# Mutating a nanobody against a phage head-tail joining protein

The target was a phage head-tail joining protein from Oscillospiraceae: MSIMSNMQRVSLLRNVPIRSPTTGAVEQHLQSVGSIDMAIYQDDTLRISQTVQGDVTSHIGISAETAAKTDDVIVCADNRQYKVCTMPVGGRYKMVRLKELTGSDG

The starting nanobody, numbered sequentially along its chain: QVQLQESGGGLVQAGGSLRLSCAASGSISGLYDMTWYRQAPGKQREWVATMPGSGKPDYASSVEGRFTLSRDNAKNTVYLQMNSLKPEDTAVYYCNLLIGTRGYWGQGTQVTVSS

All structures and binding outcomes here are computed predictions, and none was measured in an assay.

## 1. D33Y+G103T

D33Y replaced an acid in CDR1 with an aromatic ring, and G103T added a branched side chain in CDR3. The starting nanobody could not be placed reliably on the target, so neither original residue had a known partner. The variant scored below the parent sequence and was dropped. Its placement was also uncertain, leaving no contacts to explain the decline.

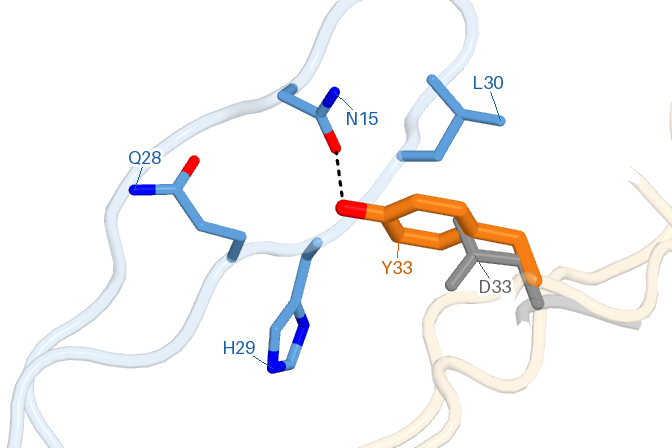
D33Y near target N15, Q28, H29 and L30, with the old binder laid onto the new pose, the old side chain gray, the new one orange and target residues blue. In every panel, a dashed line is a polar contact in that particular model; the description keeps to bonds found in a majority of the models.

## 2. S54R+L98V

S54R introduced a long cation into CDR2, while L98V shortened a hydrophobic side chain in CDR3, both at positions without assignable contacts. Computed binding went down. The model still settled on no binding mode, and the parent sequence was kept.

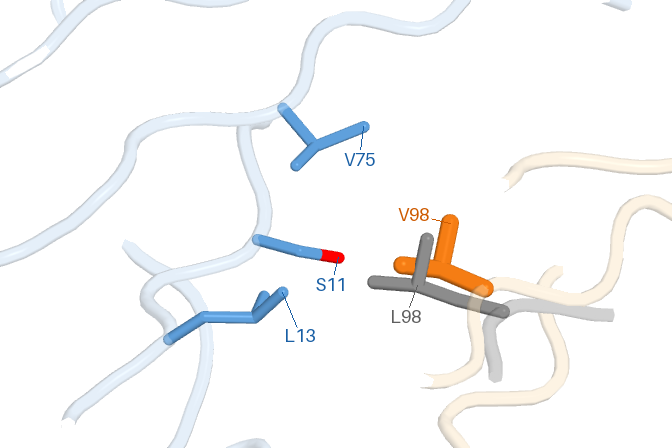
L98V with target S11, L13 and V75.

## 3. L98Y+T101L

This pair made CDR3 bulkier, with a ring at 98 and a larger, nonpolar side chain at 101. Neither old residue had a defined partner. The variant underperformed in silico and was set aside, the added hydrophobic surface having produced no dependable interface.

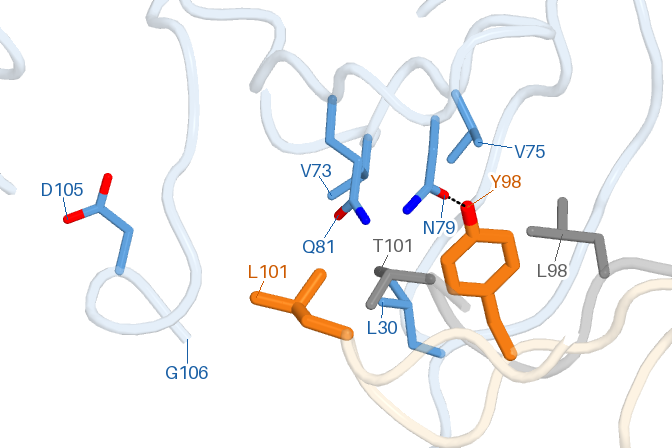
T101L and L98Y with target L30, V73, V75, N79 and Q81.

## 4. L98R+T101K

The same unplaced CDR3 residues were exchanged for long, positively charged ones. Predicted binding was weaker than for the parent sequence, which stayed. With the complex again unresolved, the result said little about either position individually.

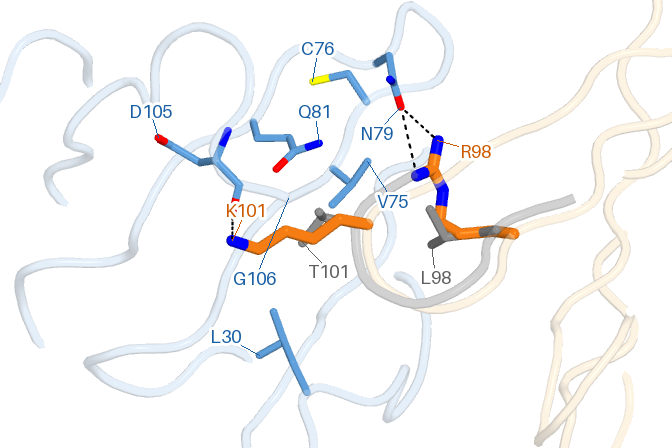
T101K and L98R with target L30, V75, N79, Q81 and D105.

## 5. L31F+G100S+G103Q

L31F put an aromatic ring in CDR1, and two CDR3 glycines gained polar side chains. None of the original residues had established contacts. The variant scored far above the parent sequence and replaced it.

A well-defined complex now emerged. Binder F31 lay against target Q31, and binder S100 hydrogen-bonded to the backbone of target L30. Binder Q103 rested on target V75 while hydrogen-bonding to the C76 backbone and to N79. Replacing the glycines may have both stiffened the loop and supplied anchoring groups, though the gain belonged to the three mutations together.

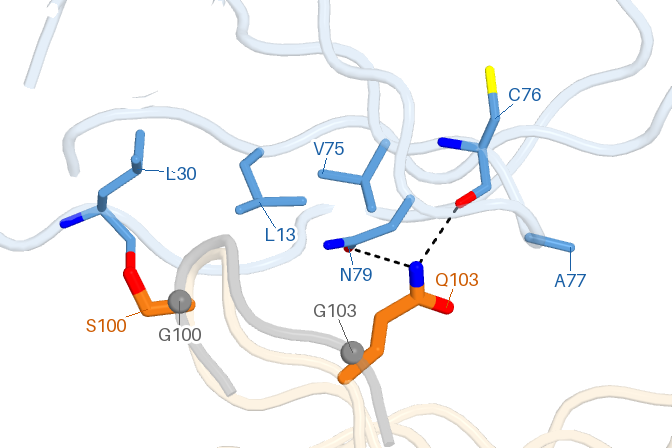
G103Q and G100S with target L13, L30, V75, C76 and N79.

## 6. I99R+T101R

Both mutations placed arginine in CDR3. Binder I99 had no persistent partner, whereas T101 sat against target L13 and Q81 and hydrogen-bonded to Q81 through its own backbone. Computed binding went up, and this became the parent sequence.

R99 likewise made no lasting contact. R101 kept the backbone bond, stretched across target L30, V73, Q81 and L101, and added hydrogen bonds to Q81 and S104. Arginine's aliphatic stem and polar tip suited this mixed surface, probably outweighing the loss of the bond from binder S100 to target L30.

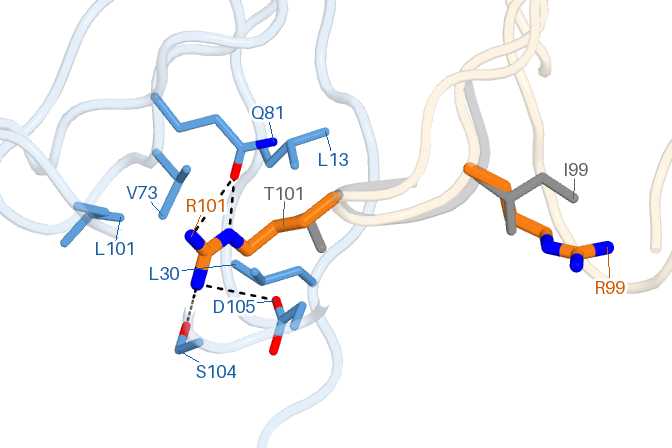
T101R and I99R with target L13, L30, V73, Q81, L101 and S104.

## 7. R102L+Q103V

Two polar CDR3 residues became hydrophobic. Binder R102 had only grazed target G106, while Q103 had engaged V75, C76 and N79. The pair was expected to reduce affinity and was not kept.

L102 found no stable partner, and V103 merely leaned on target N79. Elsewhere, binder L98 gained contact with target L13, and binder R101 bonded to the backbones of target T102 and D105. These additions apparently could not make up for the missing glutamine hydrogen bonds.

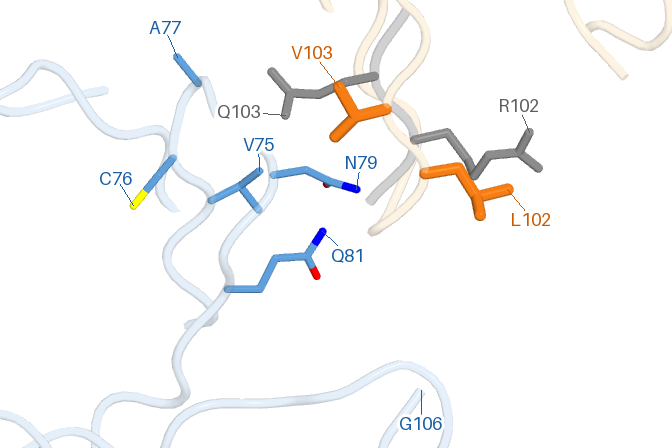
Q103V and R102L with target V75, C76, N79 and G106.

## 8. S100G+R101T

These mutations restored two starting residues in CDR3. Binder S100 had been only brushing target L13 and L30, while R101 spanned the patch around V73 and Q81. The variant scored below the parent sequence, so serine and arginine stayed.

G100 made the same marginal contacts as serine. T101 retained the backbone bond to target Q81 and touched L13 and Q81, but lost the arginine's reach and side-chain hydrogen bonds. That seemed the likelier cause, although glycine may also have loosened the loop.

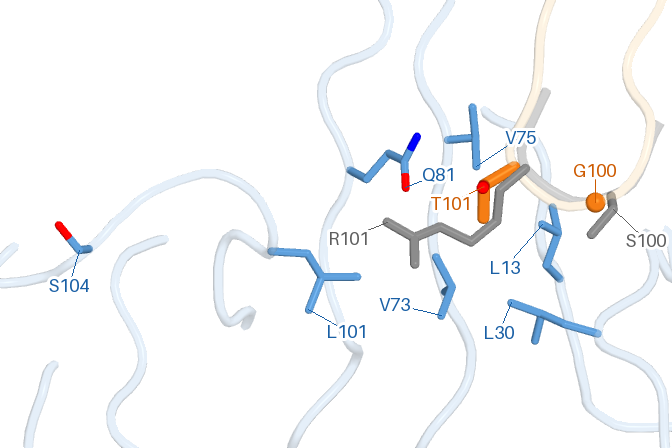
R101T and S100G with target L13, L30, V73, Q81, L101 and S104.

## 9. P52F+R102H

Binder P52 in CDR2 had no consistent contact, and R102 in CDR3 only skimmed target G106. With phenylalanine and histidine in their places, the variant outperformed the parent sequence in silico and succeeded it.

F52 lay over target G34 and S35, while H102 had no regular partner. Binder F31 also reached target S32, binder S100 regained its bond to the target L30 backbone, and binder R101 bonded to the target T102 backbone. Glycine leaves a strand exposed to a flat ring, making F52 a plausible, though not isolated, source of the gain.

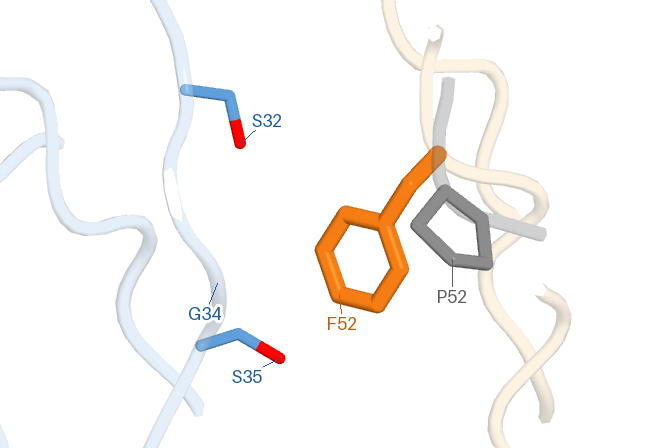
P52F with target S32, G34 and S35.

## 10. L98I+R101Y

In CDR3, binder L98 had rested on target V75, and R101 had combined broad packing with bonds to target Q81 and T102. On changing them to isoleucine and tyrosine, computed binding fell steeply, and the variant was discarded.

I98 only glanced off target S11, L13 and V75. Y101 covered target L30, V73, Q81 and D105 and kept the backbone bond, but made no side-chain hydrogen bonds. Binder F31 also lost target S32, and binder S100 lost its bond. Earlier branching at 98 and a rigid ring at 101 may have shifted the fit more widely.

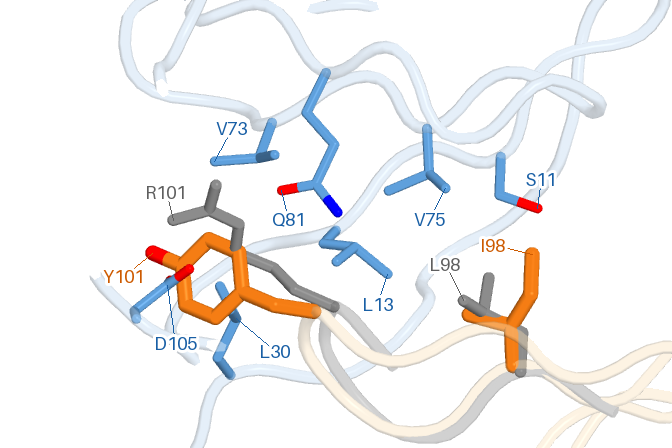
R101Y and L98I with target S11, L13, L30, V73, V75 and Q81.

## 11. D58G+S100T+R101S

Binder D58 in CDR2 had formed a salt bridge with target R9. In CDR3, S100 had bonded to the target L30 backbone, and R101 had covered the Q81 patch. Predicted binding was weaker for the triple mutant, and the parent sequence remained.

G58 lost the salt bridge, T100 touched target L30 without a hydrogen bond, and S101 retained only the backbone bond to target Q81. Any of these losses could have contributed.

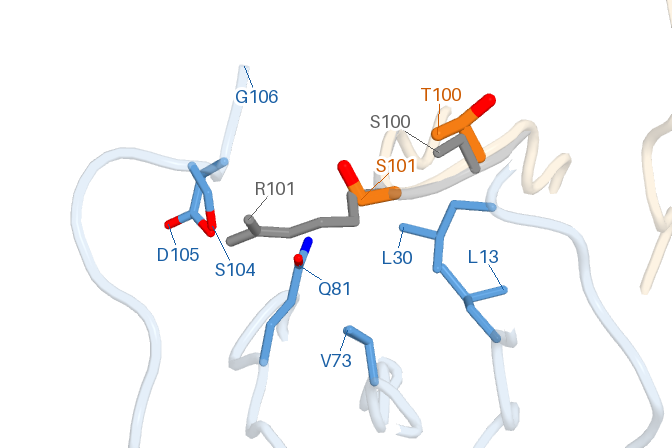
R101S and S100T with target L13, L30, V73 and Q81.

## 12. D58W+S100F+R101D

Large rings replaced binder D58 and S100, the partners of target R9 and L30, and the charge at binder 101, beside target Q81, was reversed. The variant scored far below the parent sequence and was rejected.

It could no longer be positioned with confidence. Lost polar contacts, crowding at 100 and an acid near target D105 were all possible causes, but they could not be separated.

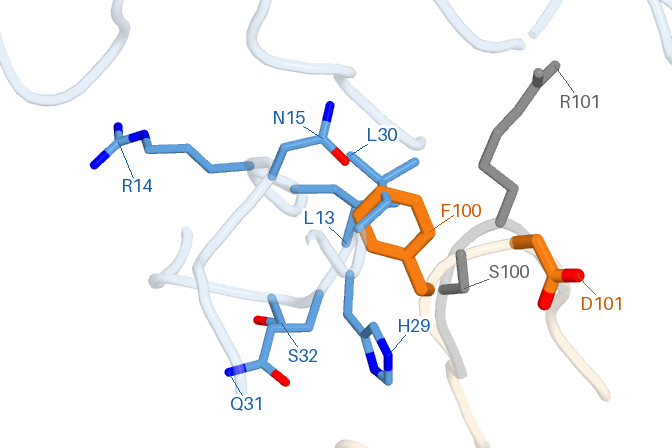
R101D and S100F with target L13, H29, L30 and Q31, the variant laid onto the earlier design's pose.

## 13. F31Y+D58E

Binder F31 in CDR1, lying against target Q31 and S32, gained a hydroxyl, and D58 in CDR2, paired with target R9, grew by a methylene. Computed binding was essentially unchanged, so the parent sequence was retained.

Y31 kept the same partners, and E58 preserved the salt bridge while adding a hydrogen bond to target S35. The ring and the negative charge seemed to matter more than their exact form, and the extra bond brought no evident benefit.

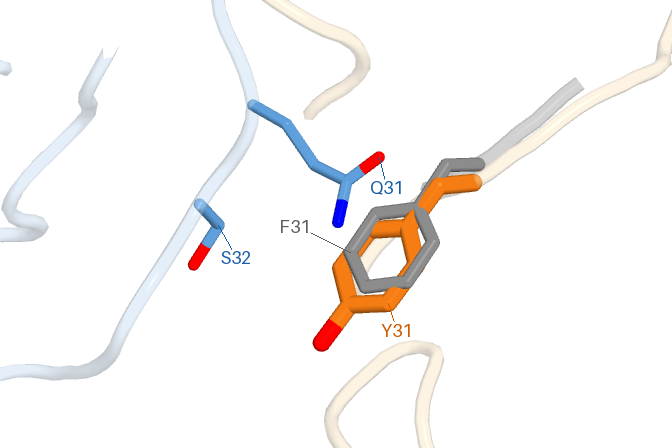
F31Y with target Q31 and S32.

## 14. R101Q+Q103N

Both CDR3 side chains were shortened but stayed polar. Binder R101 had reached target V73, L101 and T102 as well as L30 and Q81, while Q103 had bonded to target C76 and N79. The variant underperformed in silico and was not carried forward.

N103 kept those bonds, touched target A77 and added a backbone bond to N79. Q101 still bonded to target Q81 and touched L13 and L30, but fell short of the more distant partners, and binder S100 lost its bond. The contacts therefore pointed mainly to position 101.

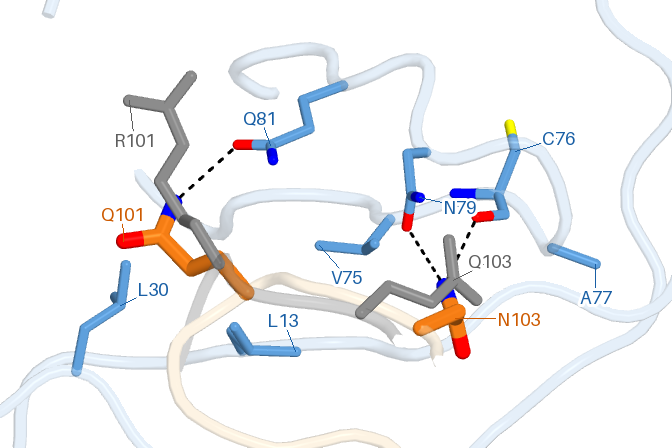
R101Q and Q103N with target L13, L30, C76, A77, N79 and Q81.

## 15. F52I+Q103E

F52I exchanged the CDR2 ring covering target G34 and S35 for a branched chain. Q103E turned the CDR3 amide bonded to target C76 and N79 into an acid. The pair was expected to reduce affinity sharply, and the parent sequence stood.

No reliable binding mode survived. Glutamate cannot donate a hydrogen bond to a backbone carbonyl and may have been repelled by nearby target D78, while isoleucine lacks a flat face. Either change could have been responsible.

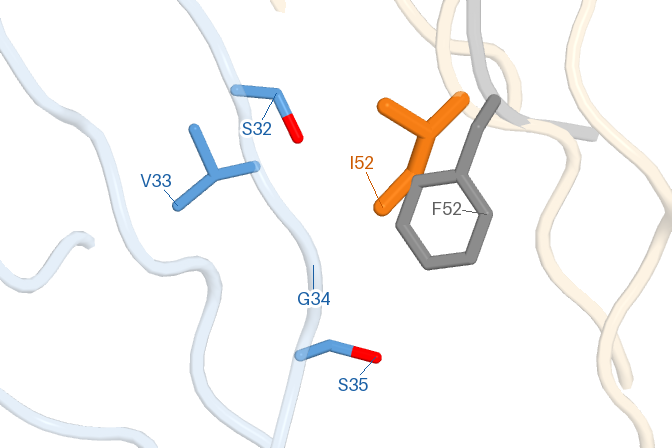
F52I with target S32, V33, G34 and S35, the variant laid onto the earlier design's pose.

## 16. S100V+R101H

Valine replaced the CDR3 serine bonded to the target L30 backbone, and histidine replaced the arginine spanning the target's Q81 patch. Predicted binding was weaker, leaving the parent sequence in place.

V100 touched target L30 but had no hydroxyl to bond with. H101 kept contact with L30 and its bonds to Q81, yet missed target V73, L101 and T102. Shorter reach at 101 again looked costly, possibly compounded by the lost serine bond.

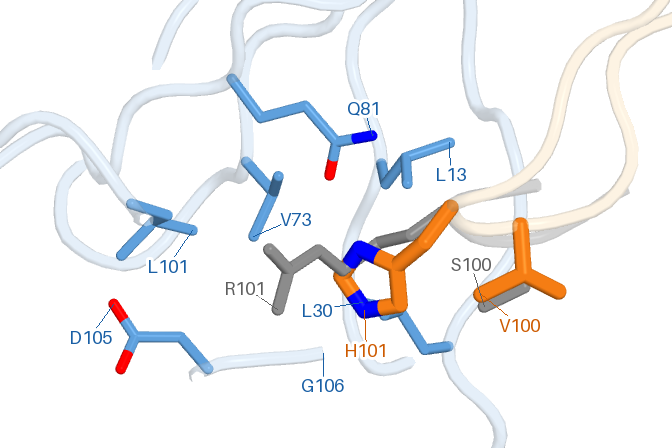
R101H and S100V with target L13, L30, V73, Q81 and L101.

## The best design and what the target favored

Variant 9 was the best overall, scoring far above the start with a confidently predicted interface. It carried L31F+P52F+I99R+G100S+T101R+R102H+G103Q.

Its sequence was: QVQLQESGGGLVQAGGSLRLSCAASGSISGFYDMTWYRQAPGKQREWVATMFGSGKPDYASSVEGRFTLSRDNAKNTVYLQMNSLKPEDTAVYYCNLLRSRHQYWGQGTQVTVSS

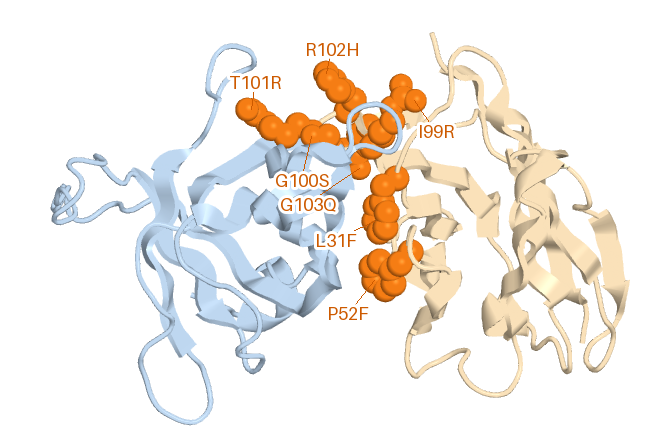
The whole final complex, with the target pale blue, the binder pale orange and side chains that differ from the start as orange spheres.

In CDR3, the predictions favored arginine at 101, long enough to cross target L30, V73 and L101 while hydrogen-bonding to Q81 and T102. They also favored a neutral amide at binder 103 for target C76 and N79, serine at 100 for the L30 backbone, and leucine at 98 against V75. Binder positions 99 and 102 made no lasting contact.

Outside CDR3, the modelled interface favored aromatic rings at binder 31 and 52, over target Q31, S32, G34 and S35, and either acid at 58, opposite target R9. Binder D33 hydrogen-bonded to target S32, while the framework set W47 against target R9 and Y37, R45 and W105 against A77.

Because mutations always came in combination, these preferences were inferences. The predictions argued against shorter or aromatic residues at 101, hydrophobic ones at 100 or 103, and giving up the acid at 58 or the ring at 52. Above all, they disfavored the combinations that put an acid at 101 or 103, both of which lost a defined complex.